# Mutating a nanobody against the chaperone TorD

A tryptophan stood out on the largely helical site examined here, flanked by a proline, a glutamine and several basic side chains. The target was a Sphingomonas sequence annotated as the cytoplasmic chaperone TorD, possibly a single domain of that protein.

Target sequence: MPQPIPSSSHDALRRAVECVGSQAALARLLGIAQPSVWKWLSKGKPLPAEYVLTVEAETGIPKEQLRPDLYRLVTEDPVVIESKGTLR

Starting nanobody (VHH): QVQLQESGGGLVQAGGSLRLSCAASGSIPSDYLLTWYRQAPGKQREWVATMQSSGTLTYASSVEGRFTLSRDNAKNTVYLQMNSLKPEDTAVYYCNLDTPYDEYWGQGTQVTVSS

The predicted pose of the binder on its target:
Amino acid sequence: MPQPIPSSSHDALRRAVECVGSQAALARLLGIAQPSVWKWLSKGKPLPAEYVLTVEAETGIPKEQLRPDLYRLVTEDPVVIESKGTLR
Amino acid sequence: QVQLQESGGGLVQAGGSLRLSCAASGSIPSDYLLTWYRQAPGKQREWVATMQSSGTLTYASSVEGRFTLSRDNAKNTVYLQMNSLKPEDTAVYYCNLDTPYDEYWGQGTQVTVSS
């Protein structure tokens, strides 16, 4: 079984499927044929952009996890450089 | 390589039944999806029914309750039992095997339902 390198996006998709109950349930939720969901999971494909907000609304899984390439976390903290250790 | 061969199509009157077979030959991975699609003249290919290797079955709403999937693992064959056939079921029915590595199609079998 070849496995694409797991990513947080793929793990989020798997959790979305678990949340709705099955690949078939996710397909019904999205109005698509179940083979499409199987293909995403089996071939390491990301959730298509058009479904991301719907899946977030129905599962609570954040869009930033489902498609981090499209939705970046906006809570990046600037690095606060403490000068104490290296100034001496 | 995998080869798929559909059979069991034909001409049947409305209300009748047919059983389609999709026989697979070659090395079949343990993780797969076997799907029936159909295509009527001038229309896009339509999903009909799907079996996961795990045994999970799903059906399009237009056929649910009338069509039933089953399989015979010893023969590497999946069956589509089609009951209560309607003229709108007239199409070429295609078997599709999707795996993590590759996707295979049969050549199709014609189903014609006369009124």

Each design was made by mutating the best design so far, called the template, and was compared with it. All structures and outcomes were predicted by computation, and none was measured in the laboratory. Residues were numbered sequentially along each chain, not by an antibody scheme.

## The CDR2 strands

The first design carried T50I in CDR2 and scored below the starting nanobody. Isoleucine replaced a small hydroxyl-bearing side chain with a larger, nonpolar one. Neither sequence could be placed reliably on the target, so there were no contacts to explain the difference.

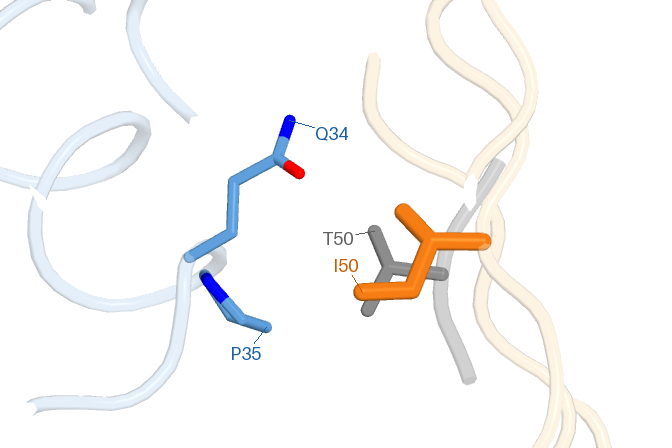
The T50I mutation, with the old side chain in gray, the new one in orange, and target residues Q34 and P35 in blue. The close-ups each come from a single predicted structure, whose polar contacts are dashed; some don't hold up in repeat predictions, and the text doesn't count them.

With T58D, also in CDR2, predicted affinity was higher, and this design became the template. The nanobody now took up a defined position, with D58 resting against target A24. An acidic side chain plausibly suited the neighborhood of target R28, although the packing contact alone did not establish that explanation.

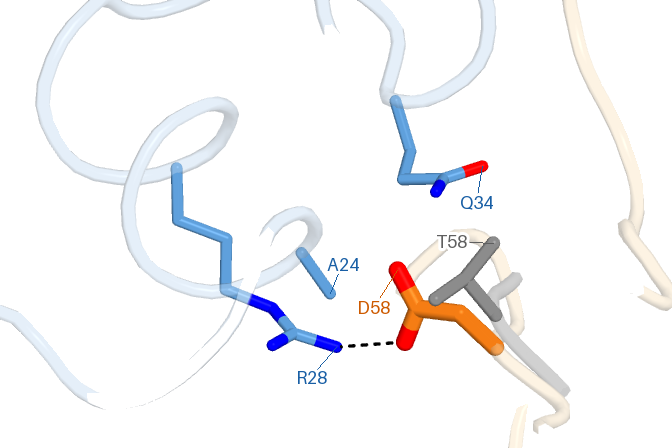
T58D beside target residues A24, R28 and Q34.

Computed binding went up with the adjacent mutation L57I, which was carried forward. Neither leucine nor isoleucine made a lasting contact with the target. The β-branched isoleucine may have favored the local strand conformation, but the interface itself offered no explanation.

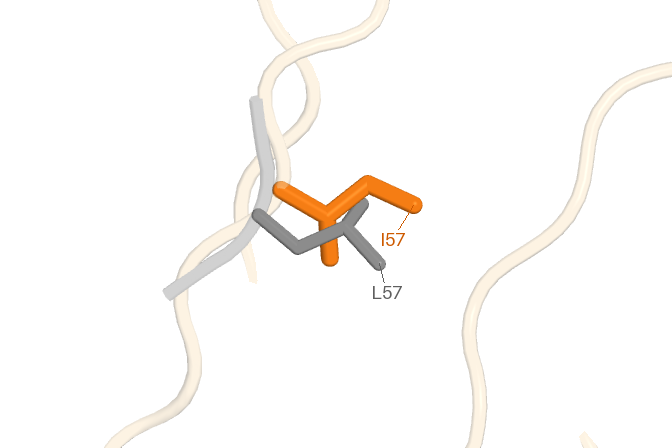
L57I, with no target residue near enough to be drawn.

## The loops around target W38

T99L, in CDR3, made predicted binding much weaker. T99 had formed a backbone hydrogen bond to target K43, whereas L99 only grazed K43 and W38, and the neighboring binder residue D98 came to lie against target K39. These changes suggested that the loop had shifted at the expense of the hydrogen bond.

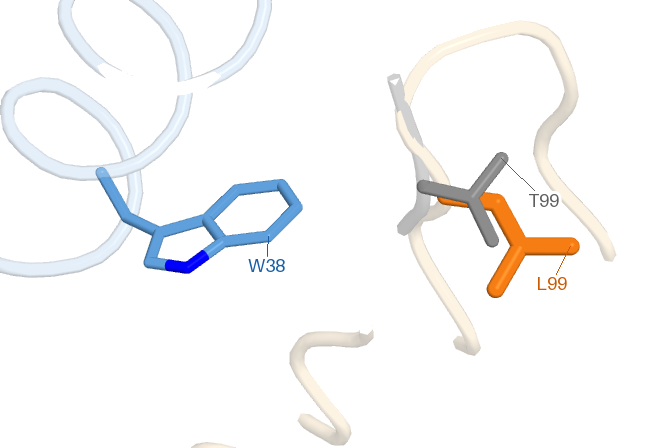
T99L and target residue W38.

The CDR2 mutation Q52E scored far below the template. Glutamate kept the glutamine's packing against target W38 and added a hydrogen bond to target Q34. However, binder T50 lost both its own hydrogen bond to Q34 and its contact with target P35. The new bond therefore seemed to have displaced a more useful arrangement.

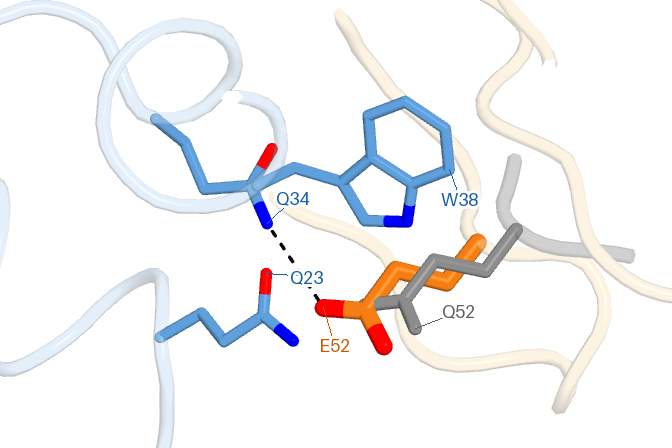
Q52E among target residues Q23, Q34 and W38.

Predicted affinity was lower for P100E in CDR3. The proline had brushed target W38, S42 and K43, while the glutamate kept only faint contact with the last two and formed no salt bridge with the lysine. Since so little contact was at stake, the cost may have come from losing proline's restraint on the backbone.

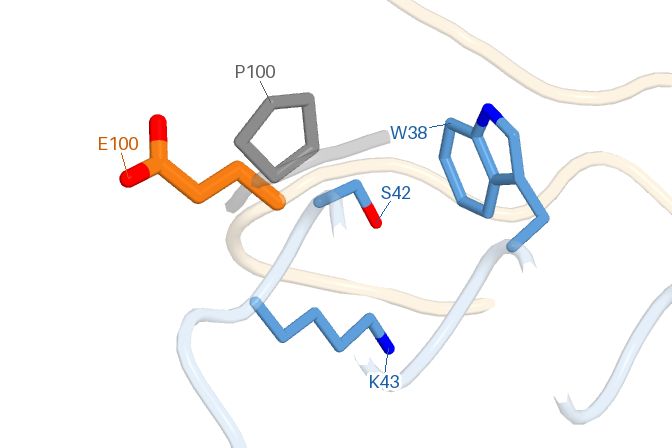
P100E near target residues W38, S42 and K43.

When P100N was tried at the same position, computed binding went down. Asparagine likewise stayed at the edge of target S42 and K43 and no longer reached W38, and binder T50 lost its hold on target Q34 and P35. The similar result for a neutral and an acidic replacement pointed to the loss of proline more than to charge.

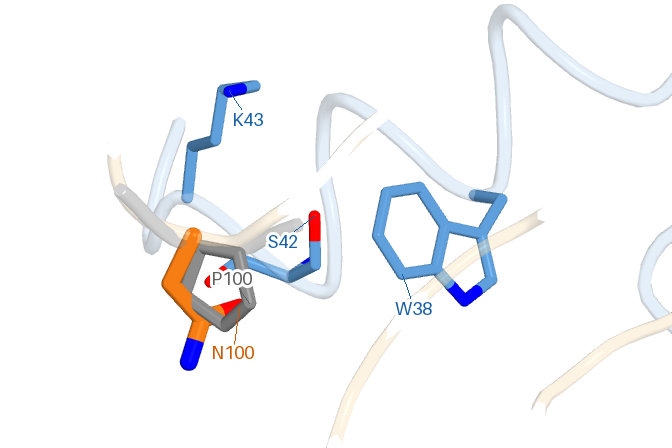
P100N near target residues W38, S42 and K43.

The T99Y design scored below the template. Its backbone hydrogen bond to target K43 survived, but the contacts of binder T50 with target Q34 and P35 did not. Accommodating the aromatic ring in CDR3 may have moved the nanobody enough to disturb CDR2.

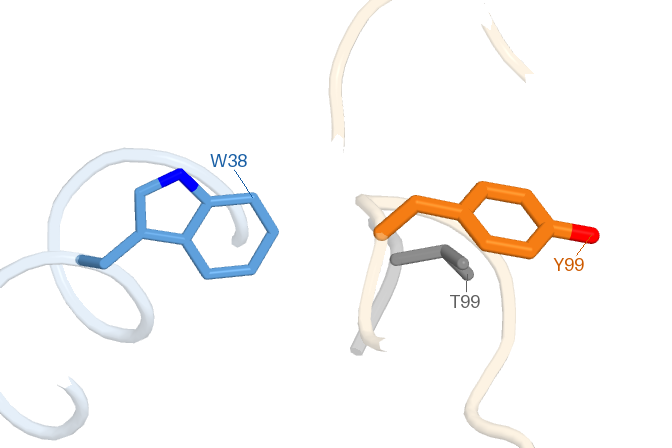
T99Y and target residue W38.

T99E gave weaker predicted binding. Glutamate preserved the backbone hydrogen bond to target K43 without gaining a salt bridge, so the contacts left the decline unexplained. As at position 100, simply placing an acid near a lysine brought no benefit. The template remained T58D/L57I.

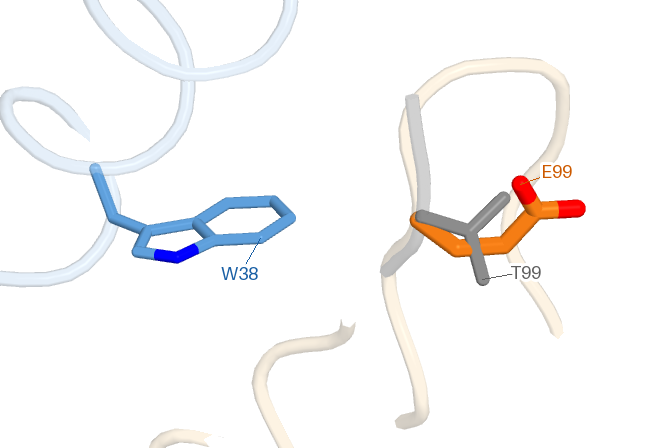
T99E and target residue W38.

## Along the target helix from Q34 to K43

The next design combined P29A/T50S/Q52E/T99L, and its predicted affinity was higher. All four mutations entered the template. Position 29 in CDR1 had no persistent target contact as either proline or alanine. S50 retained the threonine's hydrogen bond to target Q34 and its packing against P35, E52 lay against target W38 as the glutamine had, and L99 kept the backbone hydrogen bond to target K43.

Q52E and T99L had each been very costly alone, yet here the contacts they had disrupted were intact. One possibility was that serine, lacking threonine's methyl group, left the interface more room to accommodate them. This design could not assign the gain to any one mutation, but it showed that single effects did not simply add.

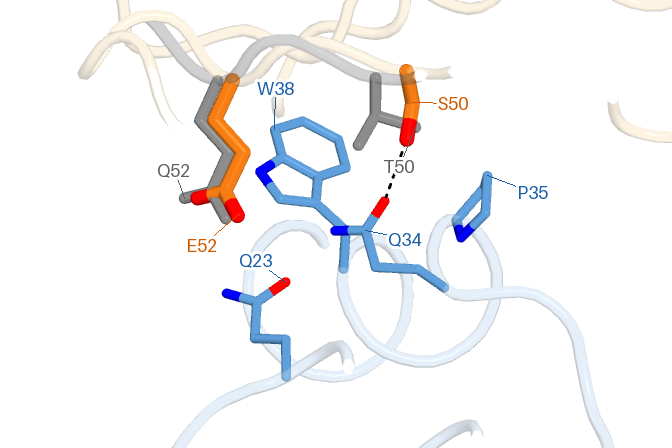
Q52E and T50S with target residues Q23, Q34, P35 and W38.

Computed binding fell sharply with D98W in CDR3. The aspartate had packed against target W38 and formed salt bridges with K39 and K43. Tryptophan lay against W38 and K39 but could not pair with their neighboring charges. The losses spread to the bond between binder L99 and target K43, the salt bridge between binder E103 and target K39, and the contact between binder D58 and target Q34. A new contact from binder L33 to Q34 did not compensate, suggesting that these lysines called for charge more than bulk.

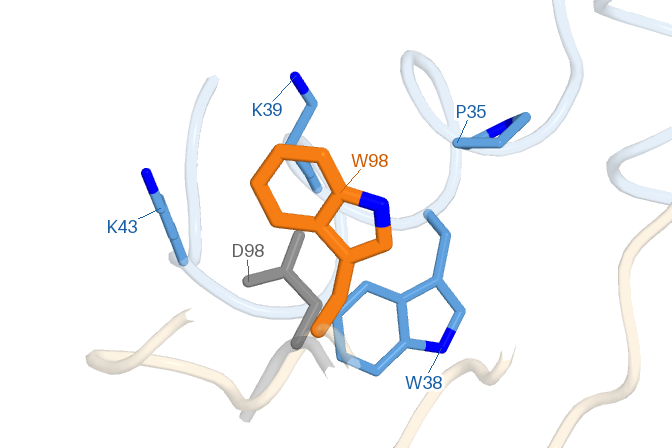
D98W with target residues P35, W38, K39 and K43.

L33I, in CDR1, strengthened predicted binding and was kept in the template. Leucine had covered target P35 and W38, and isoleucine extended that coverage to Q34. Binder D31 gained a hydrogen bond to target W38, binder E52 reached target Q23, and binder T56 formed a backbone hydrogen bond to Q34, although the salt bridge from binder E103 to target K39 was lost. Moving the side chain's branch point closer to the backbone apparently let CDR1 and CDR2 fit the helix more closely.

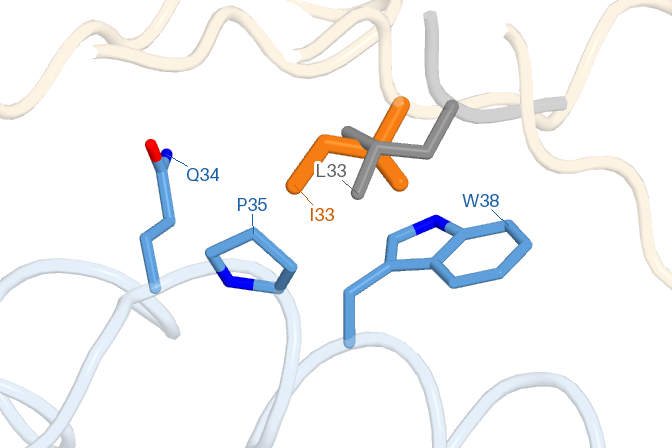
L33I against target residues Q34, P35 and W38.

The reversion S50T scored far below the template. Serine had hydrogen-bonded to target Q34 and sat against P35, but with threonine the complex could no longer be modelled with confidence. This design isolated one of the four combined mutations and showed that serine mattered in the current background. Threonine had made the same contacts in an earlier template, so its methyl group probably conflicted with the altered surroundings. Together with T50I, the result suggested limited space at this position.

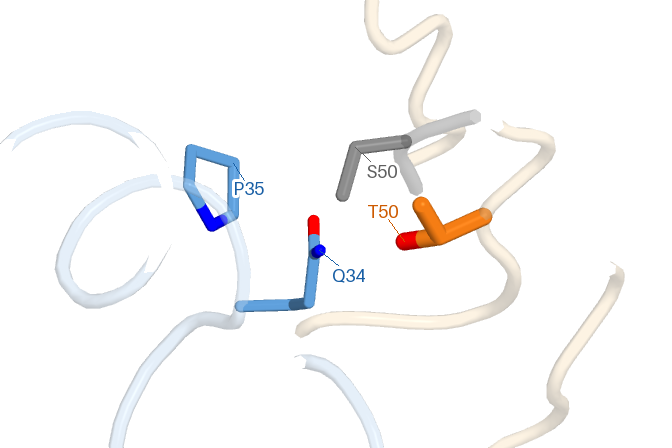
S50T beside target residues Q34 and P35.

## The rim beside target W38

Predicted affinity was lower with P100G. In this template the proline rested against target W38, whereas glycine only skimmed W38, S42 and K43. Binder D31 lost its hydrogen bonds to target W38 and S42, and binder T35 lost contact with target P35. The return of the salt bridge from binder E103 to target K39 did not offset these losses. All three replacements were thus consistent with a role for the proline ring in shaping CDR3 against W38.

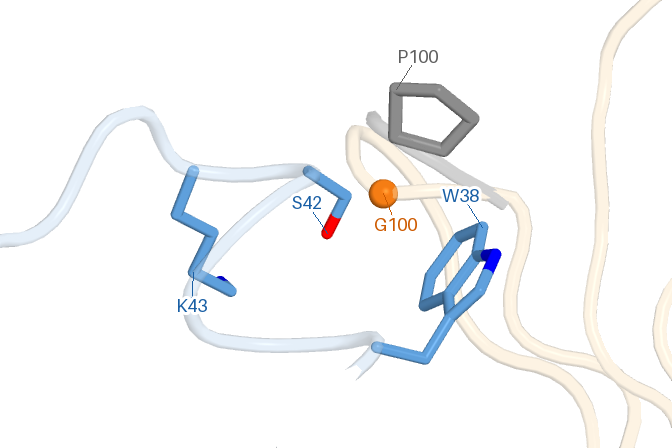
P100G near target residues W38, S42 and K43.

Y32N, in CDR1, left computed binding essentially unchanged, and the template kept its tyrosine. Both side chains made only marginal contact with target W38, which suggested that the aromatic ring contributed little directly.

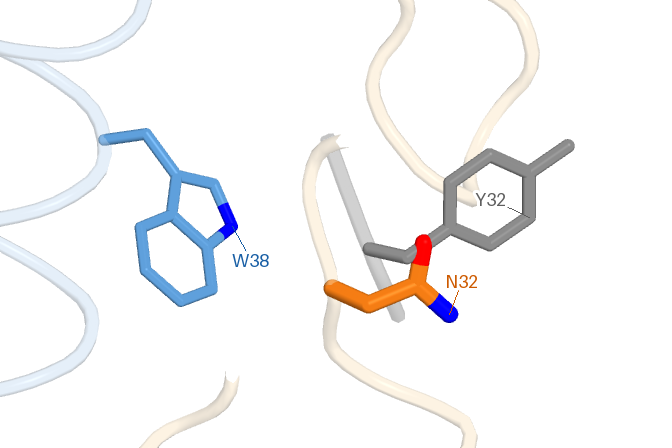
Y32N and target residue W38.

With Y32L, predicted binding was much weaker, and no reliable placement of the nanobody emerged. The tyrosine's slight contact with target W38 could not account for so large a change, particularly as asparagine had been tolerated. Leucine may instead have altered the conformation of CDR1 between the contact residues D31 and I33.

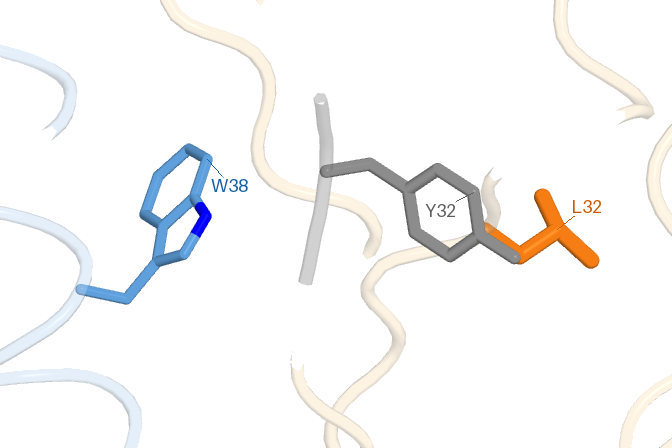
Y32L laid onto the template's pose, with target residue W38.

## The interface as a whole

The best design was the one obtained with L33I. It carried P29A/L33I/T50S/Q52E/L57I/T58D/T99L, had a confidently modelled interface, and scored far above the starting nanobody.

Final sequence: QVQLQESGGGLVQAGGSLRLSCAASGSIASDYILTWYRQAPGKQREWVASMESSGTIDYASSVEGRFTLSRDNAKNTVYLQMNSLKPEDTAVYYCNLDLPYDEYWGQGTQVTVSS

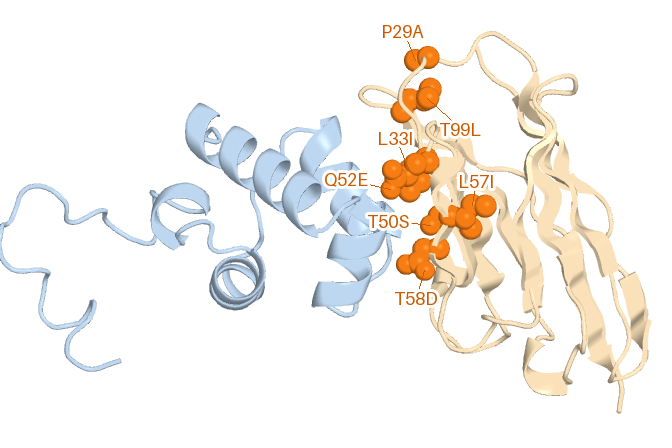
The final complex, with the target in pale blue, the binder in pale orange, and side chains that differ from the start as orange spheres.

The predictions favored a binder that fitted closely around target Q34, P35 and W38. On the binder, this meant isoleucine at 33 to span all three, a small serine at 50 to bond with Q34, and proline at 100 against W38. Binder D31, E52 and T56 supplied further hydrogen bonds, while binder T35 and framework W47 helped cover P35. Acidic residues met the basic flanks of the site: binder D98 paired with target K39 and K43, and binder D58 and framework E64 paired with target R28.

The predictions disfavored extra bulk at binder position 50, tryptophan in place of D98, every tested replacement of P100, and leucine at 32. Glutamate at 99 or 100 found no salt bridge and lowered computed binding. E52 and L99 were favored only as part of the combination that included A29 and S50, in which the hydrogen bonds to target Q34 and K43 were preserved.